Student: The target is a helix-turn-helix domain-containing protein from Rhizobiaceae, with this sequence: MSPPDRILIAARILVGQTQRELAKATGFTQKTVYLIEKGEAGFGAVERLTQHFEQCGITFIKPDGSEGWGVRASSLTAGYRRNTSNQSSSD

The starting binder is a nanobody, numbered sequentially rather than by an antibody scheme: QVQLQESGGGTVQPGGSLKLSCSAAPEPGYRVQIMGWFRQAPGQEREFVAGIGLNGGRTYYADSVKGRFTISRDNAMNAVYLQMNSVKAEDTAVYYCAALVEDLSSKSGYFNLYWGQGTQVTVSS

Predicted structure:
């Protein structure tokens, strides 16, 4: 089961990419990214985008009985930093 | 686990301006990391409008609103604002505040997406 369009948008922002940057990173056109994010793209495109975010350190977590879709971010996720940063180093 | 409250919707003439606000009230152990706006017009799917990311405030816009809408955030207040300028009939929709909220107890960077109740924006002459 693929993540819904809203969760893919959340993932894009979590990794810190505009639609244009995402298109460049995936080889999609900007229109294709737009269509995926509207829920109007085919299964293959959605699957490729999901795999892209997974390579960026995102794990998508399927709904359970008490929660909707979740997103897990790892240290590889460029836009994510937990409040454990060292002030003397670049993030 | 997070309460979101939108305000500022209403009726505006084409070419006019309107500002939406949303405040987040997370329970202890939760932190709002990303906030943004989606909208849904009658008979259409909910679409992304704008988002503002982690500390440092990078902004993200749908192409349909770039140059007309500006998103901003007040981190101290956990609030986000959408300044809507040069509005068009196509901007008529219910606008939903959305937040990606980190569960700090998980220790693994776990986020859930939360929604407000929506505020109506109507662009009419």
């Amino acid at each position: 089961m693929s993540p819904p369009d809203r969760i893919l948008i959340a993932a894009r922002i979590l990794v810190g990419q505009t639609q244009r940057e995402l298109a460049k990173a995936t080889g999609f056109t900007q229109k294709t990214v737009y269509l995926i994010e509207k829920g109007e793209a085919g299964f293959g495109a959605v699957e490729r985008l999901t795999q892209h975010f997974e390579q960026c350190g995102i794990t998508f977590i399927k709904p359970d009985g008490s929660e909707g879709w979740g997103v897990r971010a790892s240290s590889l996720t460029a836009g994510y930093r937990r409040n454990t940063s060292n002030q003397s180093s670049s993030d | 686990q997070v309460q979101l409250q939108e305000s500022g919707g209403g009726t505006v003439q084409p070419g006019g301006s309107l500002k939406l606000s949303c405040s987040a009230a997370p329970e202890p152990g939760y932190r709002v990391q990303i906030m943004g706006w989606f909208r849904q017009a009658p008979g259409q799917e909910r679409e992304f409008v704008a988002g503002i990311g982690l500390n440092g405030g990078r902004t993200y816009y749908a192409d349909s609103v770039k140059g007309r809408f500006t998103i901003s955030r007040d981190n101290a207040m956990n609030a986000v604002y959408l300044q809507m300028n040069s509005v068009k009939a196509e901007d008529t929709a219910v606008y939903y505040c959305a937040a990606l909220v980190e569960d700090l107890s998980s220790k693994s960077g776990y986020f859930n997406l939360y929604w407000g109740q929506g505020t109506q924006v109507t662009v009419s002459s």

Where do they meet?

Tutor: All structures and binding effects here are computed estimates, untested by experiment. A largely hydrophobic helix of the target, including Ile9, Ala10, Ile13 and Leu14, lies against the binder's Ile34, Phe38, Phe48 and Leu100. Beside it, the binder's CDR2 loop reaches target residues Gly16 to Glu21, while CDR3 forms backbone hydrogen bonds with a target strand at Val71 and Ala73. This design is our initial template, meaning the best so far, on which each variant is built.

Student: What does Asn55 to Arg do in CDR2?

Tutor: It ranks worse, so the template stays. Asn55 has no steady contact with the target, and the arginine variant cannot be placed reliably. No particular contact explains the drop.

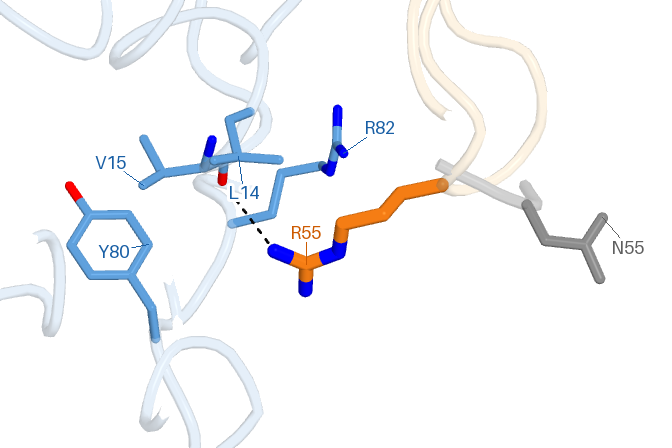
Asn55 to Arg near the target's Leu14, Tyr80 and Arg82, with the old side chain gray, the new one orange and target residues blue. Here and below, any dashes link polar atoms that lie close in one sampled model; the text follows the consensus of the predictions, so the two can differ.

Student: And Ser108 to Glu with Gly109 to Leu, in CDR3?

Tutor: The pair is predicted to strengthen binding and becomes the template. Ser108's hydrogen bond to the target's Arg72 gives way to a salt bridge from Glu108. Leu109 keeps glycine's backbone bond to the target's Ala73 and adds packing against Ser75 and Tyr80. The binder's Leu104 and Ser106 also engage the target's Arg82. Complementary charge and added nonpolar surface could both help, but their shares are unknown.

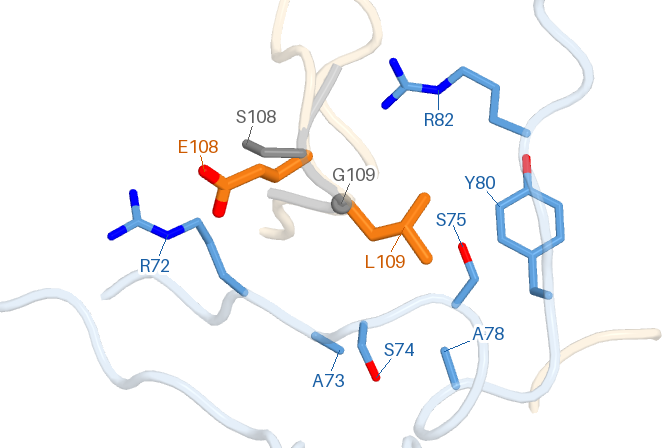
Ser108 to Glu and Gly109 to Leu beside the target's Arg72, Ala73, Ser75 and Tyr80.

Student: How about Tyr60 to Phe in CDR2 with Asn112 to Asp in CDR3?

Tutor: That variant ranks far worse and has no dependable binding pose. In the template, Tyr60 rests against the target's Ile13, Gly16, Gln17 and Thr18, and Asn112 hydrogen-bonds to the backbone of its Trp69. Phenylalanine lacks the hydroxyl, while aspartate adds charge and cannot donate a side-chain hydrogen bond. Either might matter.

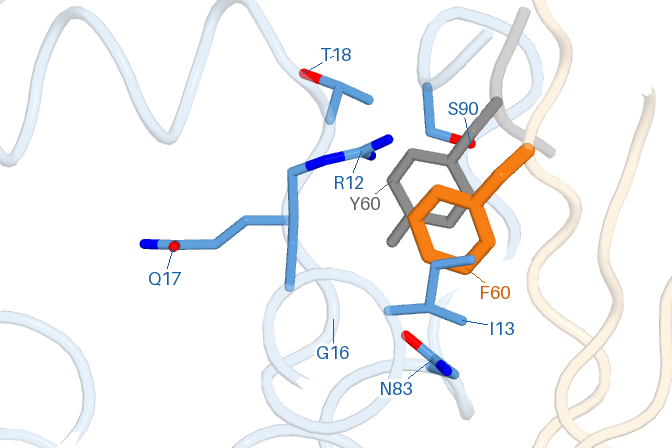
Tyr60 to Phe beside the target's Ile13, Gly16, Gln17 and Thr18.

Student: What about Asn55 to Gly with Asp103 to Pro in CDR3?

Tutor: Binding is predicted to weaken greatly, and the arrangement of the complex becomes uncertain. In this template, Asn55 bonds to the backbone of the target's Gly79, and Asp103's backbone bonds to its Arg82. Glycine removes the side-chain amide, while proline restricts the backbone and has no NH to donate, so both are plausible causes.

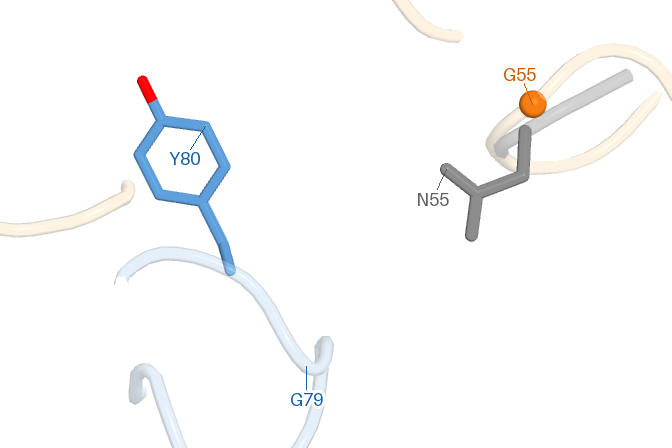
Asn55 to Gly near the target's Gly79 and Tyr80.

Student: Suppose we combine Leu109 to Tyr with Phe111 to Ile.

Tutor: The result ranks far worse, with no trustworthy pose. Both original residues make backbone bonds to the target strand, and Phe111 also presses against the target's Leu14. A bulkier tyrosine or a smaller, branched isoleucine might disturb that fit, though we cannot tell which.

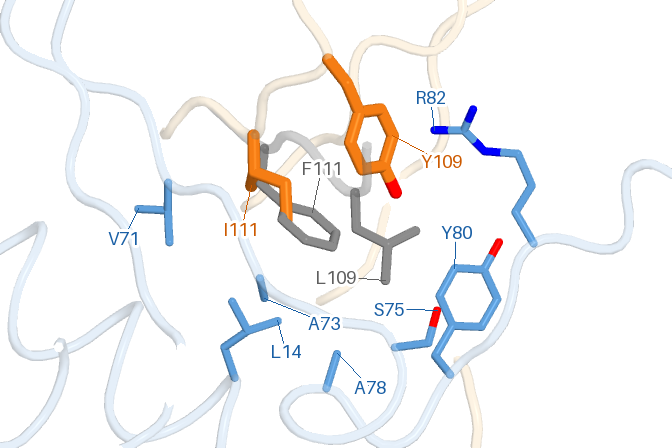
Leu109 to Tyr and Phe111 to Ile, overlaid on the template's pose near the target's Leu14, Val71, Ala73 and Tyr80.

Student: What happens with Asn112 to Trp alone?

Tutor: It ranks better and is carried forward. Asparagine's hydrogen bond to the target's Trp69 is replaced by a broad ring lying against Ile61, Trp69 and Gly70. The binder's Leu113 gains a backbone bond to that same Trp69, and its framework Glu47 forms a salt bridge with the target's Lys38. Covering this largely nonpolar patch probably helps CDR3 settle along the strand.

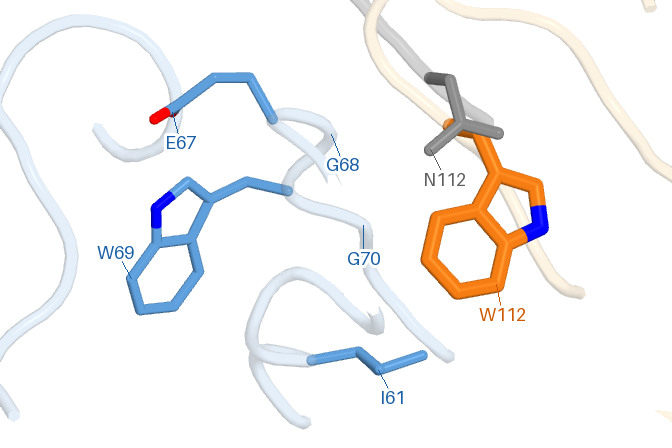
Asn112 to Trp beside the target's Ile61, Trp69 and Gly70.

Student: What if we restore the original residues with Glu108 to Ser and Leu109 to Gly?

Tutor: A large weakening of binding is predicted, so glutamate and leucine stay. Ser108 still touches the target's Arg72 but makes neither the salt bridge nor the backbone bond to Arg82. Gly109 keeps its backbone bond to the target's Ala73 but loses the packing there and at Ser75 and Tyr80. Leu113's bond to the target's Trp69 goes too. This supports the pair's value without separating its members.

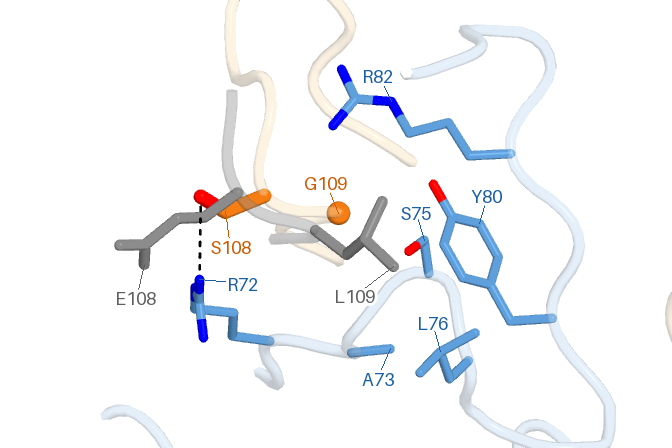
Glu108 to Ser and Leu109 to Gly near the target's Arg72, Ala73, Ser75 and Tyr80.

Student: How does Gln33 to Leu in CDR1 fare with Tyr60 to Glu?

Tutor: It ranks far below the template, and the binder's position is unresolved. Gln33 only grazes the target's Tyr80, whereas Tyr60 covers the stretch around Gly16. Swapping that ring for a charged side chain is the likelier cause, but neither edit is isolated.

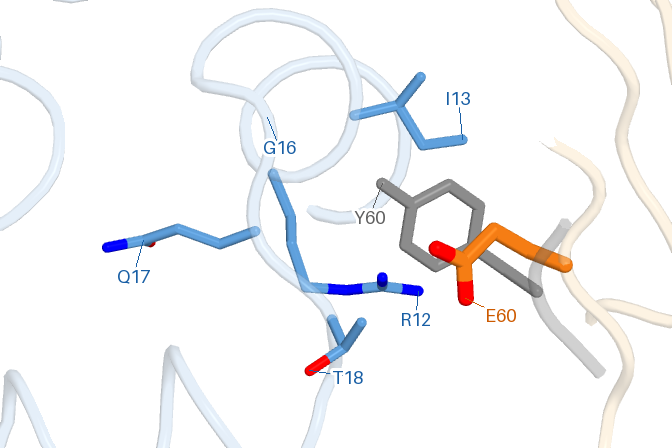
Tyr60 to Glu near the target's Ile13, Gly16, Gln17 and Thr18.

Student: And Gly53 to Asn with Gly56 to Ile, both in CDR2?

Tutor: Together they are predicted to strengthen binding, giving a new template. Gly53 only brushes the target's Ile13, whereas Asn53 hydrogen-bonds to its backbone. Position 56 goes from no steady contact to lightly touching the target's Gly16 and Ala78. Nearby, Tyr60 gains a bond to the backbone of Gly16, and Asn55 packs against the target's Tyr80, while the binder's Leu54 loses its packing on Leu14 and Tyr80. Replacing flexible glycines may also steady the loop, so the credit belongs to the pair.

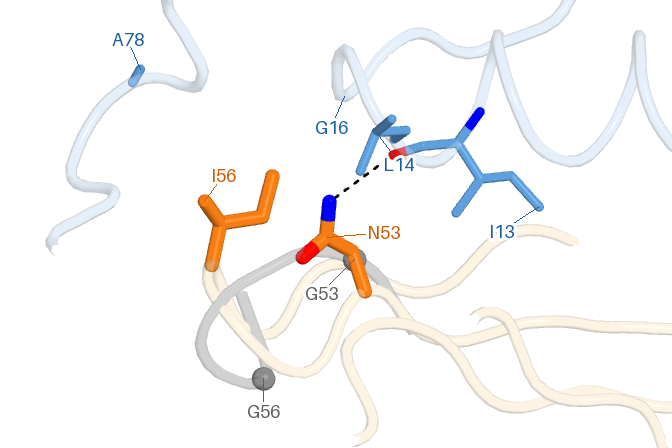
Gly53 to Asn and Gly56 to Ile near the target's Ile13, Leu14, Gly16 and Ala78.

Student: What does Trp112 to Glu do?

Tutor: This edit ranks far worse, so tryptophan stays. Its packing against the target's Ile61, Glu67, Trp69 and Gly70 disappears, and the new negative charge sits close to Glu67. Leu113 also loses its backbone bond to the target's Trp69. Lost coverage and repulsion probably both contribute, and the latter might also apply to the earlier aspartate.

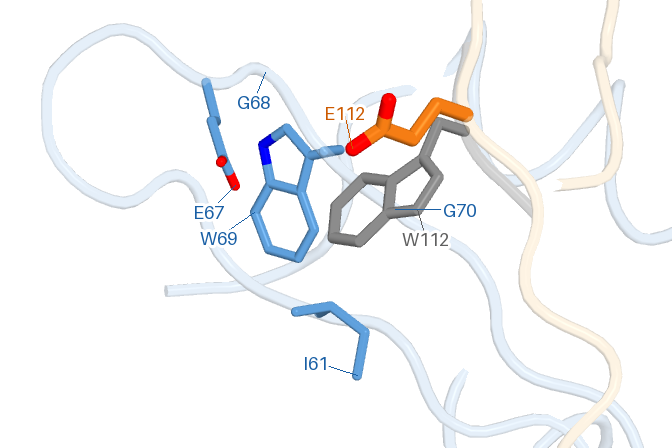
Trp112 to Glu beside the target's Ile61, Glu67, Trp69 and Gly70.

Student: How about Asn55 to Arg with Tyr110 to Val in CDR3?

Tutor: Predicted binding is essentially unchanged, and we keep the template. Arg55 preserves the packing on the target's Tyr80 and adds a bond to the backbone of Gly79. Val110 still meets the target's Arg72 but no longer reaches Ile61, and Glu108 loses its backbone bond to Arg82. The gains and losses may be small, or they may cancel.

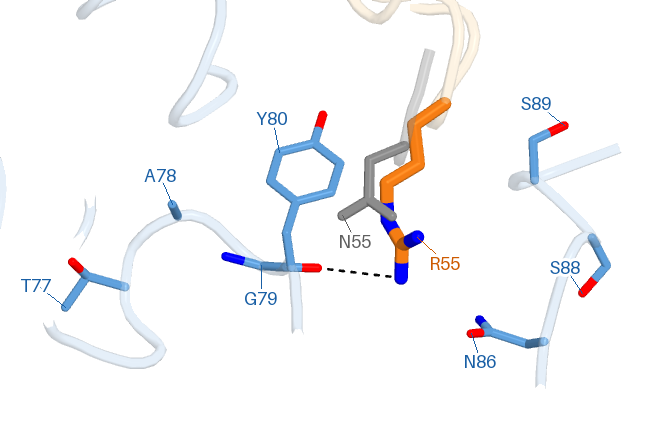
Asn55 to Arg near the target's Ala78, Gly79 and Tyr80.

Student: And Gln33 to Met with Leu104 to Tyr in CDR3?

Tutor: That combination ranks worse. Met33 packs on the target's Tyr80, which glutamine scarcely reaches, but Tyr104 has no steady contact where leucine lies against the target's Arg82. That loss may outweigh the gain, although the edits are not separated.

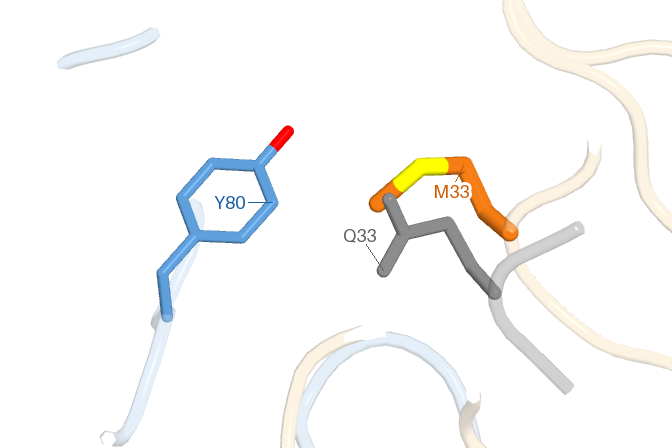
Gln33 to Met beside the target's Tyr80.

Student: What does Asn55 to Arg do by itself on this template?

Tutor: It ranks about the same and is not adopted. Arginine keeps the contact with the target's Tyr80 and bonds to the backbone of Leu14, while the binder's Asp103 loses its backbone bond to Arg82. The same edit ranks worse on the starting design, so its effect seems to depend on the surrounding residues. This result also suggests that valine at 110 costs little.

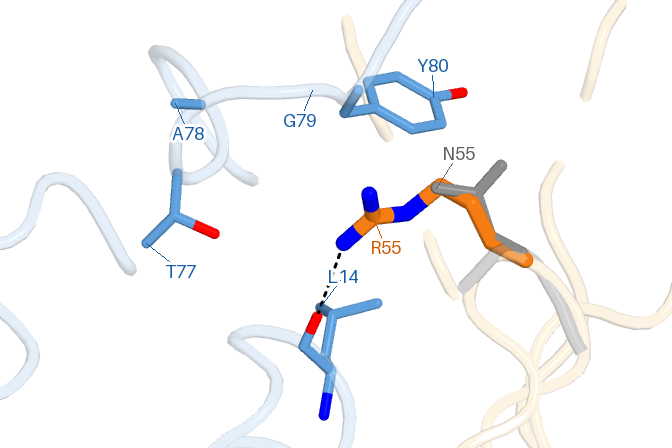
Asn55 to Arg near the target's Leu14, Gly79 and Tyr80.

Student: What about Tyr60 to Arg with Phe111 to Leu?

Tutor: They are predicted to weaken binding sharply, and no reliable complex emerges. Tyr60 supplies packing and a hydrogen bond around the target's Gly16, and Phe111 covers its Leu14. Both edits remove an aromatic ring, so either could undo a close fit.

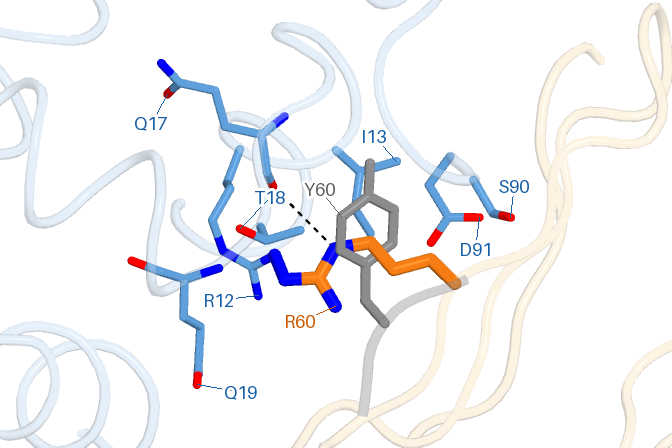
Tyr60 to Arg near the target's Arg12, Ile13, Gln17 and Thr18.

Student: How does Gln33 to Asn with Asn55 to Lys compare?

Tutor: Its ranking is worse than the template's. Asn33 skims the target's Tyr80, as glutamine does, and also Leu14. Lys55 keeps the packing on Tyr80 and adds a bond to the backbone of the target's Arg81. These contacts do not explain the decline, and an extra hydrogen bond is no guarantee of improvement.

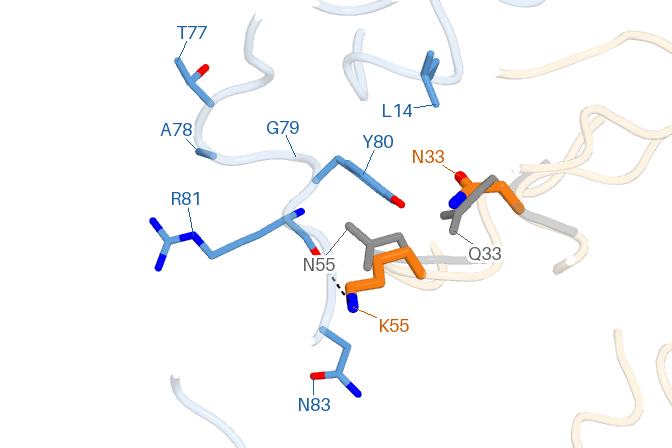
Gln33 to Asn and Asn55 to Lys near the target's Leu14, Tyr80 and Arg81.

Student: And Tyr60 to Asn with Leu113 to Ile in CDR3?

Tutor: This variant ranks far worse, without a credible pose. Asparagine can hydrogen-bond but lacks tyrosine's reach and flat surface. Leu113 packs against the target's Arg6 and Ile7 and bonds to the backbone of Trp69, a fit that isoleucine's branching nearer the backbone might disturb. Either edit could be responsible.

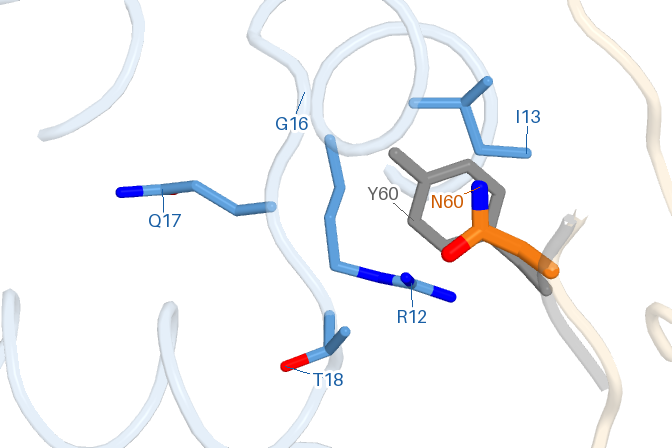
Tyr60 to Asn beside the target's Ile13, Gly16, Gln17 and Thr18.

Student: Which design comes out best overall?

Tutor: The template carrying Gly53 to Asn, Gly56 to Ile, Ser108 to Glu, Gly109 to Leu and Asn112 to Trp. It ranks far better than the start, and its interface is predicted with confidence.

Its sequence is: QVQLQESGGGTVQPGGSLKLSCSAAPEPGYRVQIMGWFRQAPGQEREFVAGINLNIGRTYYADSVKGRFTISRDNAMNAVYLQMNSVKAEDTAVYYCAALVEDLSSKELYFWLYWGQGTQVTVSS

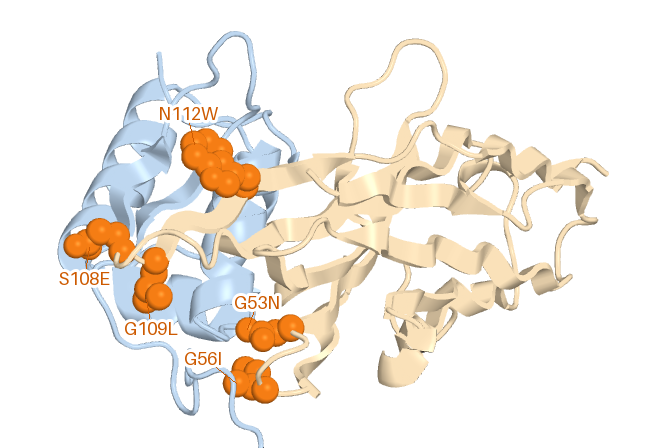
The whole final complex, with the target pale blue, the binder pale orange and side chains that differ from the start as orange spheres.

Student: So what does this target want from a binder?

Tutor: The predictions favor hydrophobic cover for the target's helix, supplied by the binder's Ile34, Phe38, Phe48, Leu100 and Phe111, alongside backbone pairing from CDR3 positions 109, 111 and 113. The clearest single preference is a large aromatic side chain at 112, over the target's Ile61 and Trp69. Two pairs are also favored: acidic Glu108 facing the target's Arg72 with nonpolar Leu109 against its Tyr80, and Asn53, bonding to the target's backbone, with Ile56.

Keeping Tyr60 and Phe111 looks prudent, since every variant replacing either ranks far worse, though always with a second edit. Positions 55 and 110 appear more tolerant in the final design. The predictions argue against negative charge at 112 and stripping back 108 and 109 together, and more tentatively against edits at 103 and 104 that disturb the hold on the target's Arg82.